Engineer: The target is the KEOPS complex Pcc1-like subunit, with this sequence: MTAHTATLSISFDSPDRARRVAESLTPEVGGVDDDRATAGVTRDGDTVSVTVEATDLTALRAGTTSWSRLLTVAEAVTEAGAQRF

The starting design is a 63-residue minibinder: DIDPSKIEIEKKGDIAKLYFIDKDGNETLILEYDLKNKKFLFVSKKYKRYIEIYIDIIKEILN

A model of the two together, with the target as the first chain:
């Protein structure tokens, strides 16, 4: 039973960048989950959404903090993805 | 009524918005923050105490 839910949504400048971000995050979904919090990653067009479900506010804060940092890294890594070396 | 256990944070461009979501899916805007200028564009006075519950999450996402 989840008591708390937070959805983090970021819109990117193209659906290709959003797809790359979502794909980079999908392997992390199992890695950051525990008994107190789980997360799912979805994409709708240009928008990537991470939904964190947690049993308590401490777990929700930890999960959203972890995923916000992962989103930031993925955003930075995929920036100008067509120009990347 | 708002369920403070259910939140949505949207980042689009330089603007971040925090919504509380009720069980019917209705969104209530709780704050709006300008990430570029580092200032609040809107902060709900009615739901201020609920913002305090989530303040660390809000700071992490908005910065």
């Amino acid at each position: 039973m989840t008591a708390h839910t937070a959805t983090l949504s970021i819109s990117f400048d193209s659906p290709d960048r959003a797809r790359r971000v979502a794909e980079s995050l999908t392997p992390e979904v199992g890695g950051v989950d525990d008994d107190r919090a789980t997360a799912g990653v979805t994409r709708d067009g240009d928008t990537v959404s991470v939904t964190v479900e947690a049993t308590d506010l401490t777990a929700l804060r930890a999960g959203t903090t972890s995923w916000s940092r992962l989103l930031t890294v993925a955003e930075a890594v995929t920036e100008a993805g067509a120009q990347r070396f | 009524d708002i369920d403070p256990s259910k939140i949505e944070i949207e980042k689009k461009g330089d603007i971040a918005k925090l919504y509380f979501i009720d069980k019917d899916g209705n969104e209530t805007l709780i704050l709006e923050y300008d990430l570029k200028n580092k200032k609040f564009l809107f902060v709900s006075k009615k739901y201020k105490r609920y913002i305090e519950i989530y303040i660390d999450i809000i700071k992490e996402i908005l910065n």

Where do they meet?

Analyst: The binder's first strand pairs with the target strand from Thr5 to Ser11. Beside it, the binder's helix rests against a target helix carrying Leu57, Leu60, Arg61, Thr64 and Thr65. All structures and binding effects here are computed predictions, with no laboratory measurement behind them.

Engineer: Each step is compared with the parent sequence, the best design so far. The first makes I7V, E8K, D56P and E60I. Binder Ile7 pairs with target Thr5 and Thr7 and touches Ala6. Binder Glu8 touches target Thr7, binder Asp56 forms a salt bridge with target Arg61, and binder Glu60 meets target Thr65. Is predicted binding up, down, or flat?

Analyst: Down, and the binder has no reliable placement. Proline is a plausible suspect because it interrupts a helix's backbone hydrogen bonds, but four simultaneous mutations leave the cause open.

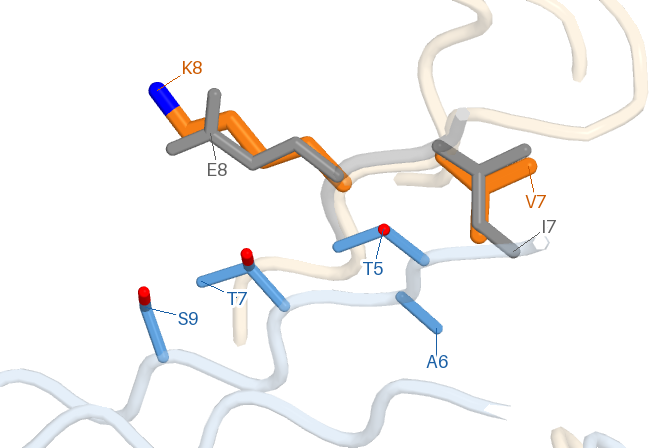
I7V and E8K near target Thr5, Ala6, Thr7 and Ser9, with old side chains gray, new ones orange and target residues blue. Here and below, any dashes link polar atoms that lie close in one sampled model; the description keeps to bonds found in a majority of the models.

Engineer: Next come K12Y, D56E, I57R and E60Q. Binder Lys12 touches target Ser11, while binder Asp56, Ile57 and Glu60 together cover target Leu60, Arg61, Thr64 and Thr65. How's predicted binding affected?

Analyst: Very negatively, with no dependable pose. Arginine at binder position 57 would put positive charge into a packed spot beside target Arg61, though the other mutations may contribute.

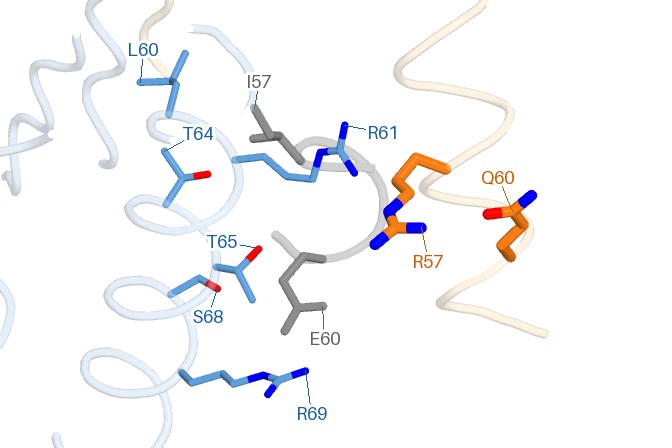
I57R and E60Q laid onto the earlier pose, with target Leu60, Arg61, Thr64, Thr65, Ser68 and Arg69.

Engineer: Take I7V alone, where the binder's isoleucine lies against target Ala6. Does it render the binder less effective in the prediction?

Analyst: No, about equally effective, so the parent sequence stays. Valine loses that contact but keeps the backbone hydrogen bonds to target Thr5 and Thr7. Both residues are beta-branched and suit a strand, which probably explains the tolerance.

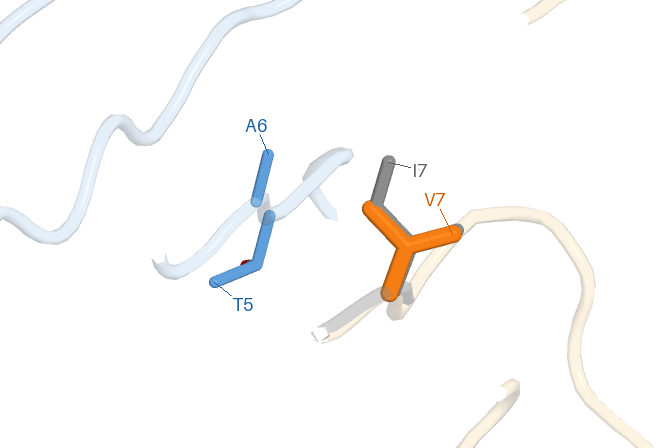
I7V beside target Thr5 and Ala6.

Engineer: Binder Lys11 pairs with target Ser9 and Ser11, lies against target Ile10 and forms a salt bridge with target Glu75. If we make K11T, do we lose affinity?

Analyst: Yes, predicted affinity falls sharply, and the pose becomes uncertain. Threonine suits strands, so the likelier problem is losing a long, positive side chain that can reach the target's glutamate.

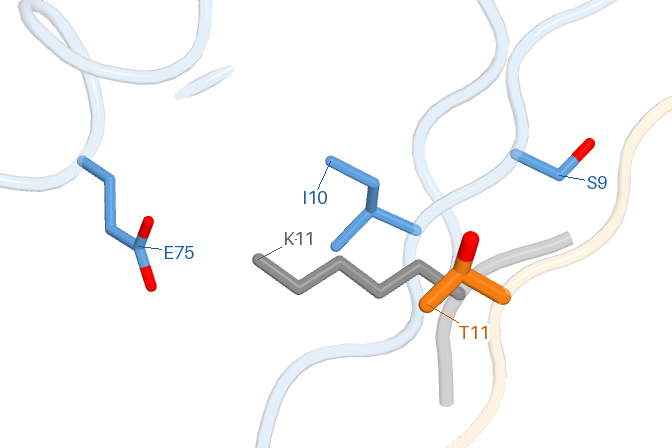
K11T with target Ser9, Ile10 and Glu75.

Engineer: K12G and D56E change the binder's contact with target Ser11 and its bridge to target Arg61. Is binding better, or not?

Analyst: Not. It's predicted to be worse, without a trustworthy pose. Glycine may loosen the strand, or the longer acid may fit the bridge poorly. This step can't separate them.

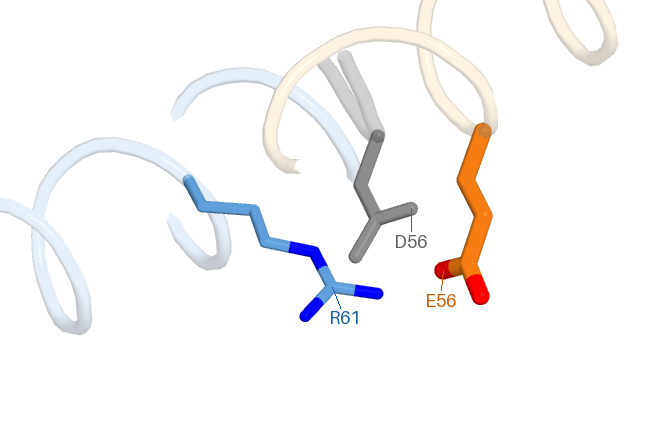
D56E beside target Arg61.

Engineer: D56L and I57V replace the binder's bridging aspartate and the isoleucine nestled against target Leu60, Arg61 and Thr64. Up, down, or flat?

Analyst: Modelled binding is down, and no placement is convincing. Leucine cannot form a salt bridge and valine fills less space, so either could weaken the contact between the helices.

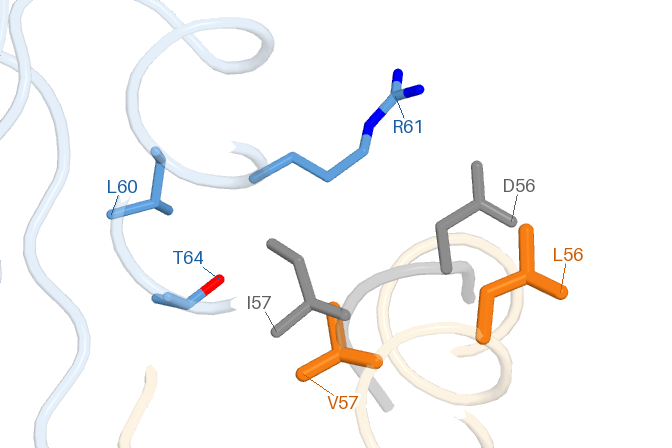
I57V and D56L laid onto the earlier pose, with target Leu60, Arg61 and Thr64.

Engineer: Now E10N, K11N, K12L and I57V. Binder Glu10 grazes target Ser9, the two lysines reach target Glu75 and Ser11 respectively, and binder Ile57 sits on the target helix. How's binding affected?

Analyst: Negatively, by a large predicted margin, with the pose unresolved. Losing the binder's Lys11 is a reasonable suspect given K11T, but it isn't isolated here.

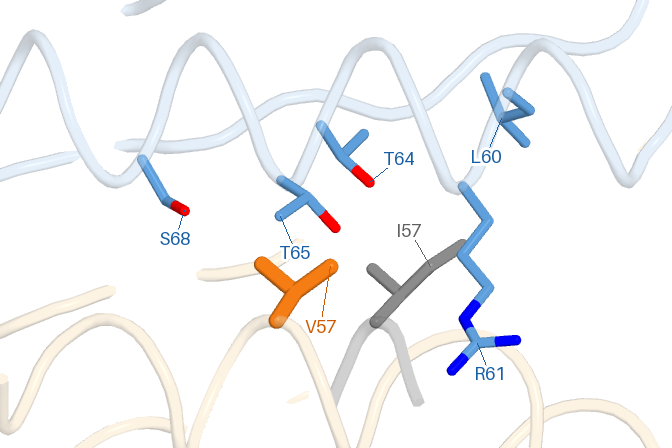
I57V with target Leu60, Arg61, Thr64, Thr65 and Ser68.

Engineer: Tyr54 in the binder's helix leans on target Leu57. Does Y54Q render the binder less effective?

Analyst: Yes, far less effective in the prediction, and it no longer docks convincingly. A flexible, polar glutamine is probably a poor substitute for an aromatic ring on this hydrophobic patch.

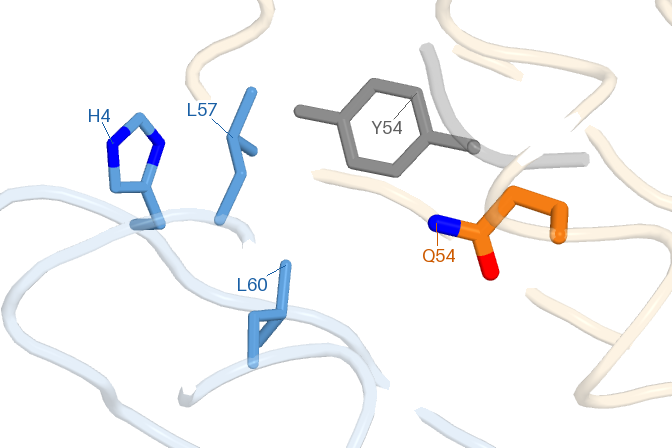
Y54Q near target His4, Leu57 and Leu60.

Engineer: Consider E8K, K11R, D34S and E60I. Binder Glu8 touches target Thr7, binder Lys11 bridges to target Glu75, and binder Glu60 touches target Thr65. Asp34, in the binder's third strand, has no steady contact. Do we lose affinity?

Analyst: No, predicted affinity is about kept, and the parent sequence stays. Binder Arg11 preserves the lysine's contacts, suggesting that length and charge are what count. Binder Lys8 only brushes target Thr7, while binder Ile60 meets target Thr65 and Ser68. Elsewhere, binder Ser5 loses its hydrogen bond to target Ala3, and binder Ile57 leaves target Leu60.

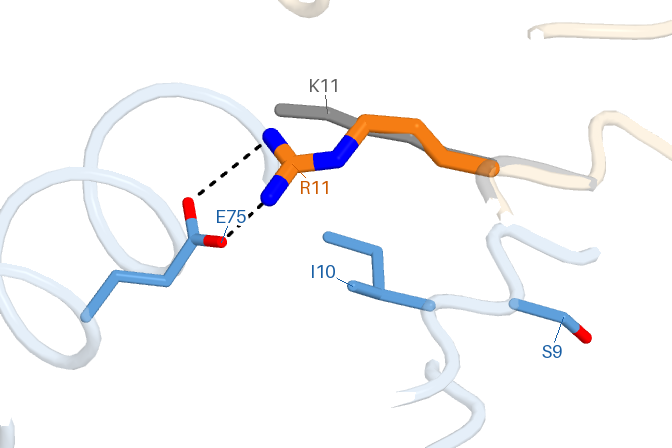
K11R with target Ser9, Ile10 and Glu75.

Engineer: Glu10, in the binder's pairing strand, only skims target Ser9. Is binding better after E10Q, or not?

Analyst: Better, yes, as predicted, and E10Q enters the parent sequence. Glutamine still only skims that serine, and the hydrogen bond from binder Ser5 to target Ala3 disappears, so the contacts don't explain the gain. Removing a negative charge may help.

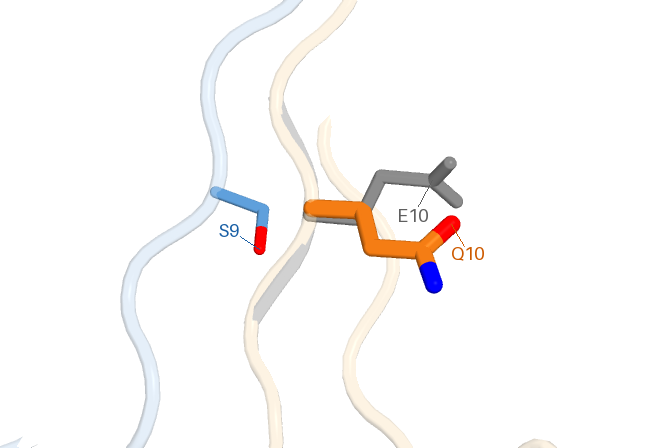
E10Q beside target Ser9.

Engineer: I7R replaces the binder's isoleucine that pairs with target Thr5 and Thr7 and touches Ala6. Up, down, or flat?

Analyst: Predicted binding is far down, with no reliable pose. Since valine is tolerated, this spot probably needs a compact hydrophobic side chain and cannot accommodate a long, charged one.

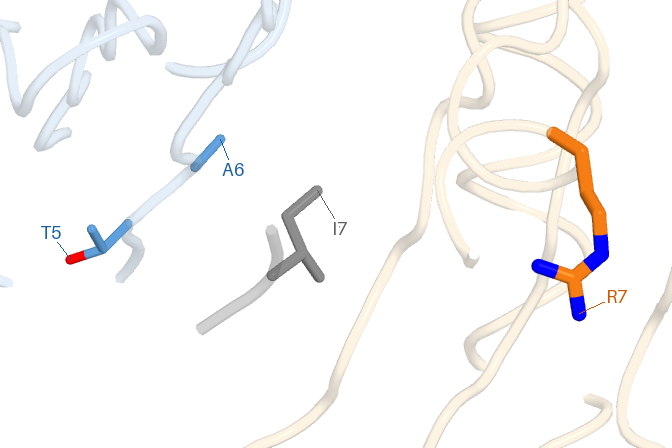
I7R laid onto the earlier pose, beside target Thr5 and Ala6.

Engineer: In this parent sequence, binder Glu8 touches target Thr7 and hydrogen-bonds to target Ser9. How's binding affected by E8P?

Analyst: Very negatively in the prediction, and the placement is uncertain. Lysine is tolerated here alongside other mutations, so the backbone is the likelier issue. Proline lacks an amide hydrogen and tends to distort a paired strand.

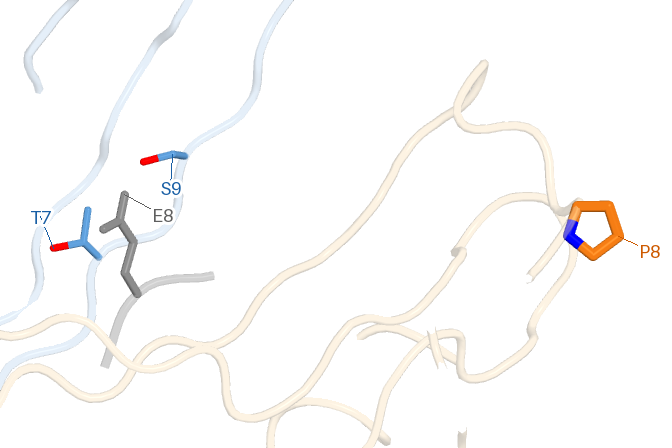
E8P laid onto the earlier pose, with target Thr7 and Ser9.

Engineer: Binder Gln10 makes only glancing contact with target Ser9. Does Q10A make the binder less effective?

Analyst: No, it's predicted to be about equally effective, and glutamine stays. Alanine makes the same faint contact. That suggests the earlier gain comes from removing glutamate more than from anything specific to glutamine.

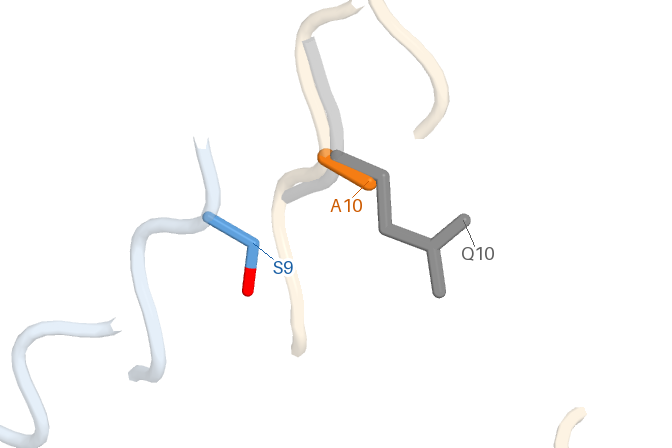
Q10A beside target Ser9.

Engineer: Binder Ile57 fits against target Leu60, Arg61 and Thr64. If we make I57Q alone, do we lose affinity?

Analyst: Yes, computed affinity falls steeply, leaving no credible pose. This isolates the position. Glutamine probably brings a polar amide into a sheltered spot better served by hydrophobic packing.

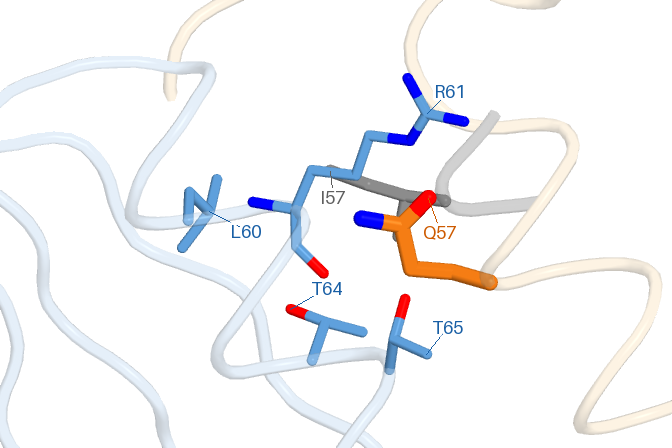
I57Q with target Leu60, Arg61, Thr64 and Thr65.

Engineer: Next are S5N, I7V, K11R and Y54F. Binder Ser5, in a loop, shares a backbone hydrogen bond with target Thr5. Binder Ile7 and Lys11 pair along the strand and reach target Ala6 and Glu75 respectively, and binder Tyr54 now touches target Leu57 and Leu60. Is binding better, or not?

Analyst: Better, yes, by prediction, and all four join the parent sequence. The pose shifts. Binder Asn5 makes backbone hydrogen bonds with target Ala3 and Thr5, binder Val7 and Arg11 keep the old contacts, and binder Phe54 settles against target Ala6, Leu60 and Thr64. Dropping the hydroxyl may let the ring sit deeper, but no single mutation can take the credit.

Other contacts move too. Binder Lys6 gains target Thr5, and binder Ile53 takes over target Arg61 as binder Ile57 moves to target Thr65. Binder Glu60 leaves that threonine, and binder Ile61 leaves target Leu8.

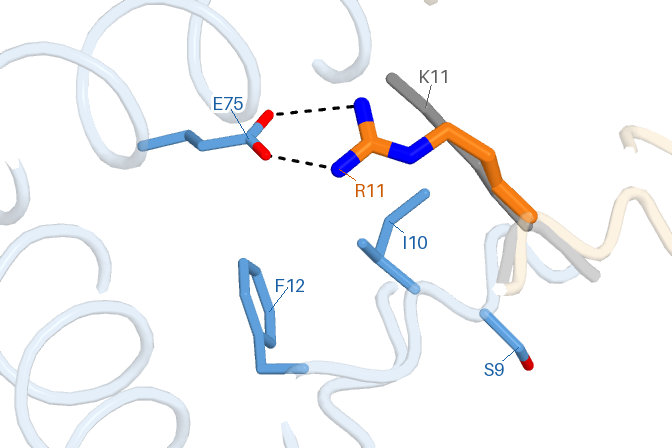
K11R with target Ser9, Ile10, Phe12 and Glu75.

Engineer: Binder Asp56 still bridges to target Arg61, and binder Ile61 now rests on target Ser68 and Arg69. Up, down, or flat after D56P and I61L?

Analyst: Predicted binding is down. The proline makes no steady contact, while the leucine meets target Ile10 and Ser68. Binder Glu60 gains a salt bridge to target Arg69, but that apparently cannot offset the lost bridge or possible strain in the helix.

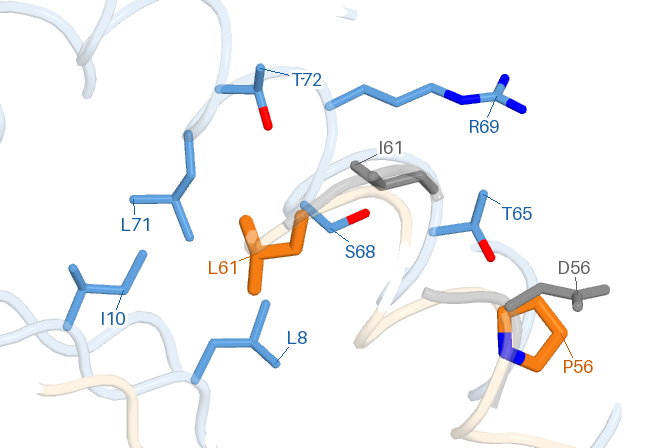
I61L and D56P, with target Leu8, Ile10, Thr65, Ser68, Arg69, Leu71 and Thr72.

Engineer: Pair I61L with E8K instead. The isoleucine touches target Ser68 and Arg69, and the glutamate contacts target Thr7 and Ser9. Is the binder rendered less effective?

Analyst: No, about equally effective as modelled, so neither is kept. The lysine just grazes target Thr7. The leucine touches target Thr65 and Ser68, and its backbone hydrogen-bonds to target Thr72. This tolerance points toward D56P as the trouble in the previous step.

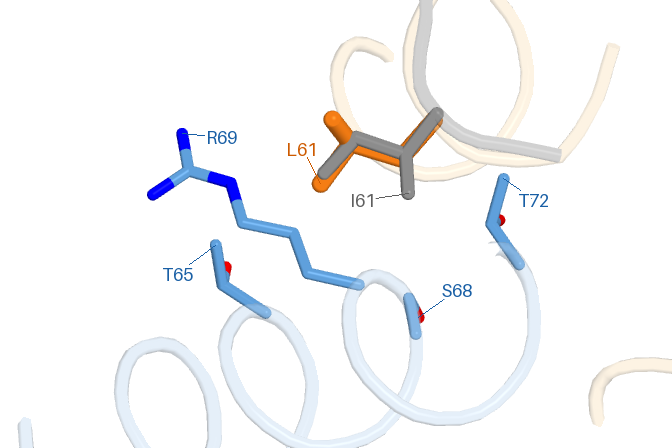
I61L with target Thr65, Ser68, Arg69 and Thr72.

Engineer: Now D1S, R49P, D56L and I61L. Binder Asp1 has no steady contact. In the binder's helix, Arg49 touches target Leu57, the aspartate bridges to target Arg61, and the isoleucine meets target Ser68 and Arg69. Do we lose affinity?

Analyst: Yes, predicted affinity falls a long way. Binder Ser1 and Pro49 make no steady contact, binder Leu56 touches target Arg61 without a charge pair, and binder Leu61 hardly reaches the target. Binder Glu60 gains a bridge to target Arg69, but binder Lys6, Glu8 and Ile53 lose contacts. A helix proline and the missing aspartate are both plausible causes.

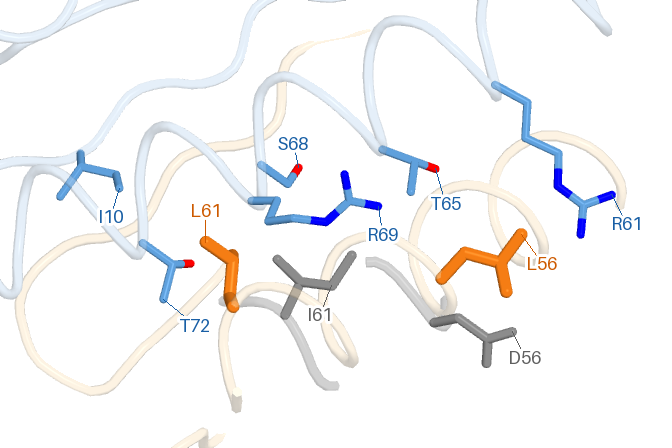
I61L and D56L, with target Ile10, Arg61, Thr65, Ser68, Arg69 and Thr72.

Engineer: D1S and F20V change the binder's first residue and a phenylalanine in its second strand, neither in steady contact with the target. Is binding better, or not?

Analyst: Better, yes, in the prediction, and both are kept. Binder Ser1 brushes target Thr2, and binder Val20 has no steady contact. Binder Leu62 gains target Leu8, while hydrogen bonds from binder Asn5 to target Thr5 and binder Glu8 to target Ser9 disappear. The smaller valine might let the binder repack, but the contacts give no clear explanation, and neither mutation is isolated.

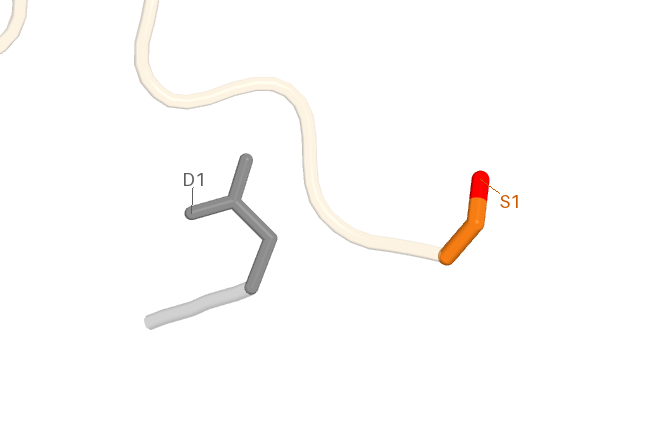
D1S with the old binder laid onto the new pose, and no target residue close enough to draw.

Engineer: Which design is best overall?

Analyst: That one, carrying D1S, S5N, I7V, E10Q, K11R, F20V and Y54F. It is predicted to bind far better than the start, with a confidently modelled interface: SIDPNKVEIQRKGDIAKLYVIDKDGNETLILEYDLKNKKFLFVSKKYKRYIEIFIDIIKEILN

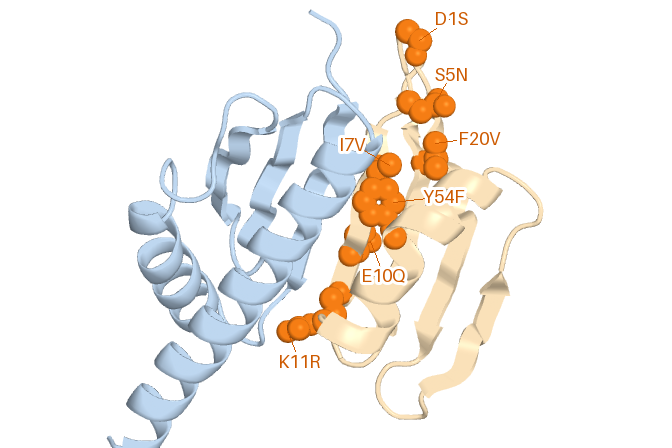
The final complex, with the target pale blue, the binder pale orange and side chains that differ from the start as orange spheres.

Engineer: What does this target want from a binder?

Analyst: The predictions favor a strand whose positions 7, 9 and 11 pair with the target backbone from Thr5 to Ser11. That means valine or isoleucine at 7, isoleucine at 9 against target Leu8, though that position is never varied, and lysine or arginine at 11 for target Glu75. At binder position 10, glutamine or alanine is favored over glutamate.

On the binder's helix, they favor an aromatic ring at 54, aspartate at 56 for target Arg61, and isoleucine at 57 against target Thr64 and Thr65. Binder Ile53, Ile61 and the following Leu62 extend the packing, while positions 8 and 60 appear more forgiving. The predictions argue against arginine at 7, short neutral residues at 11, polar replacements at 54 or 57, and proline in the pairing strand or, less certainly, the helix.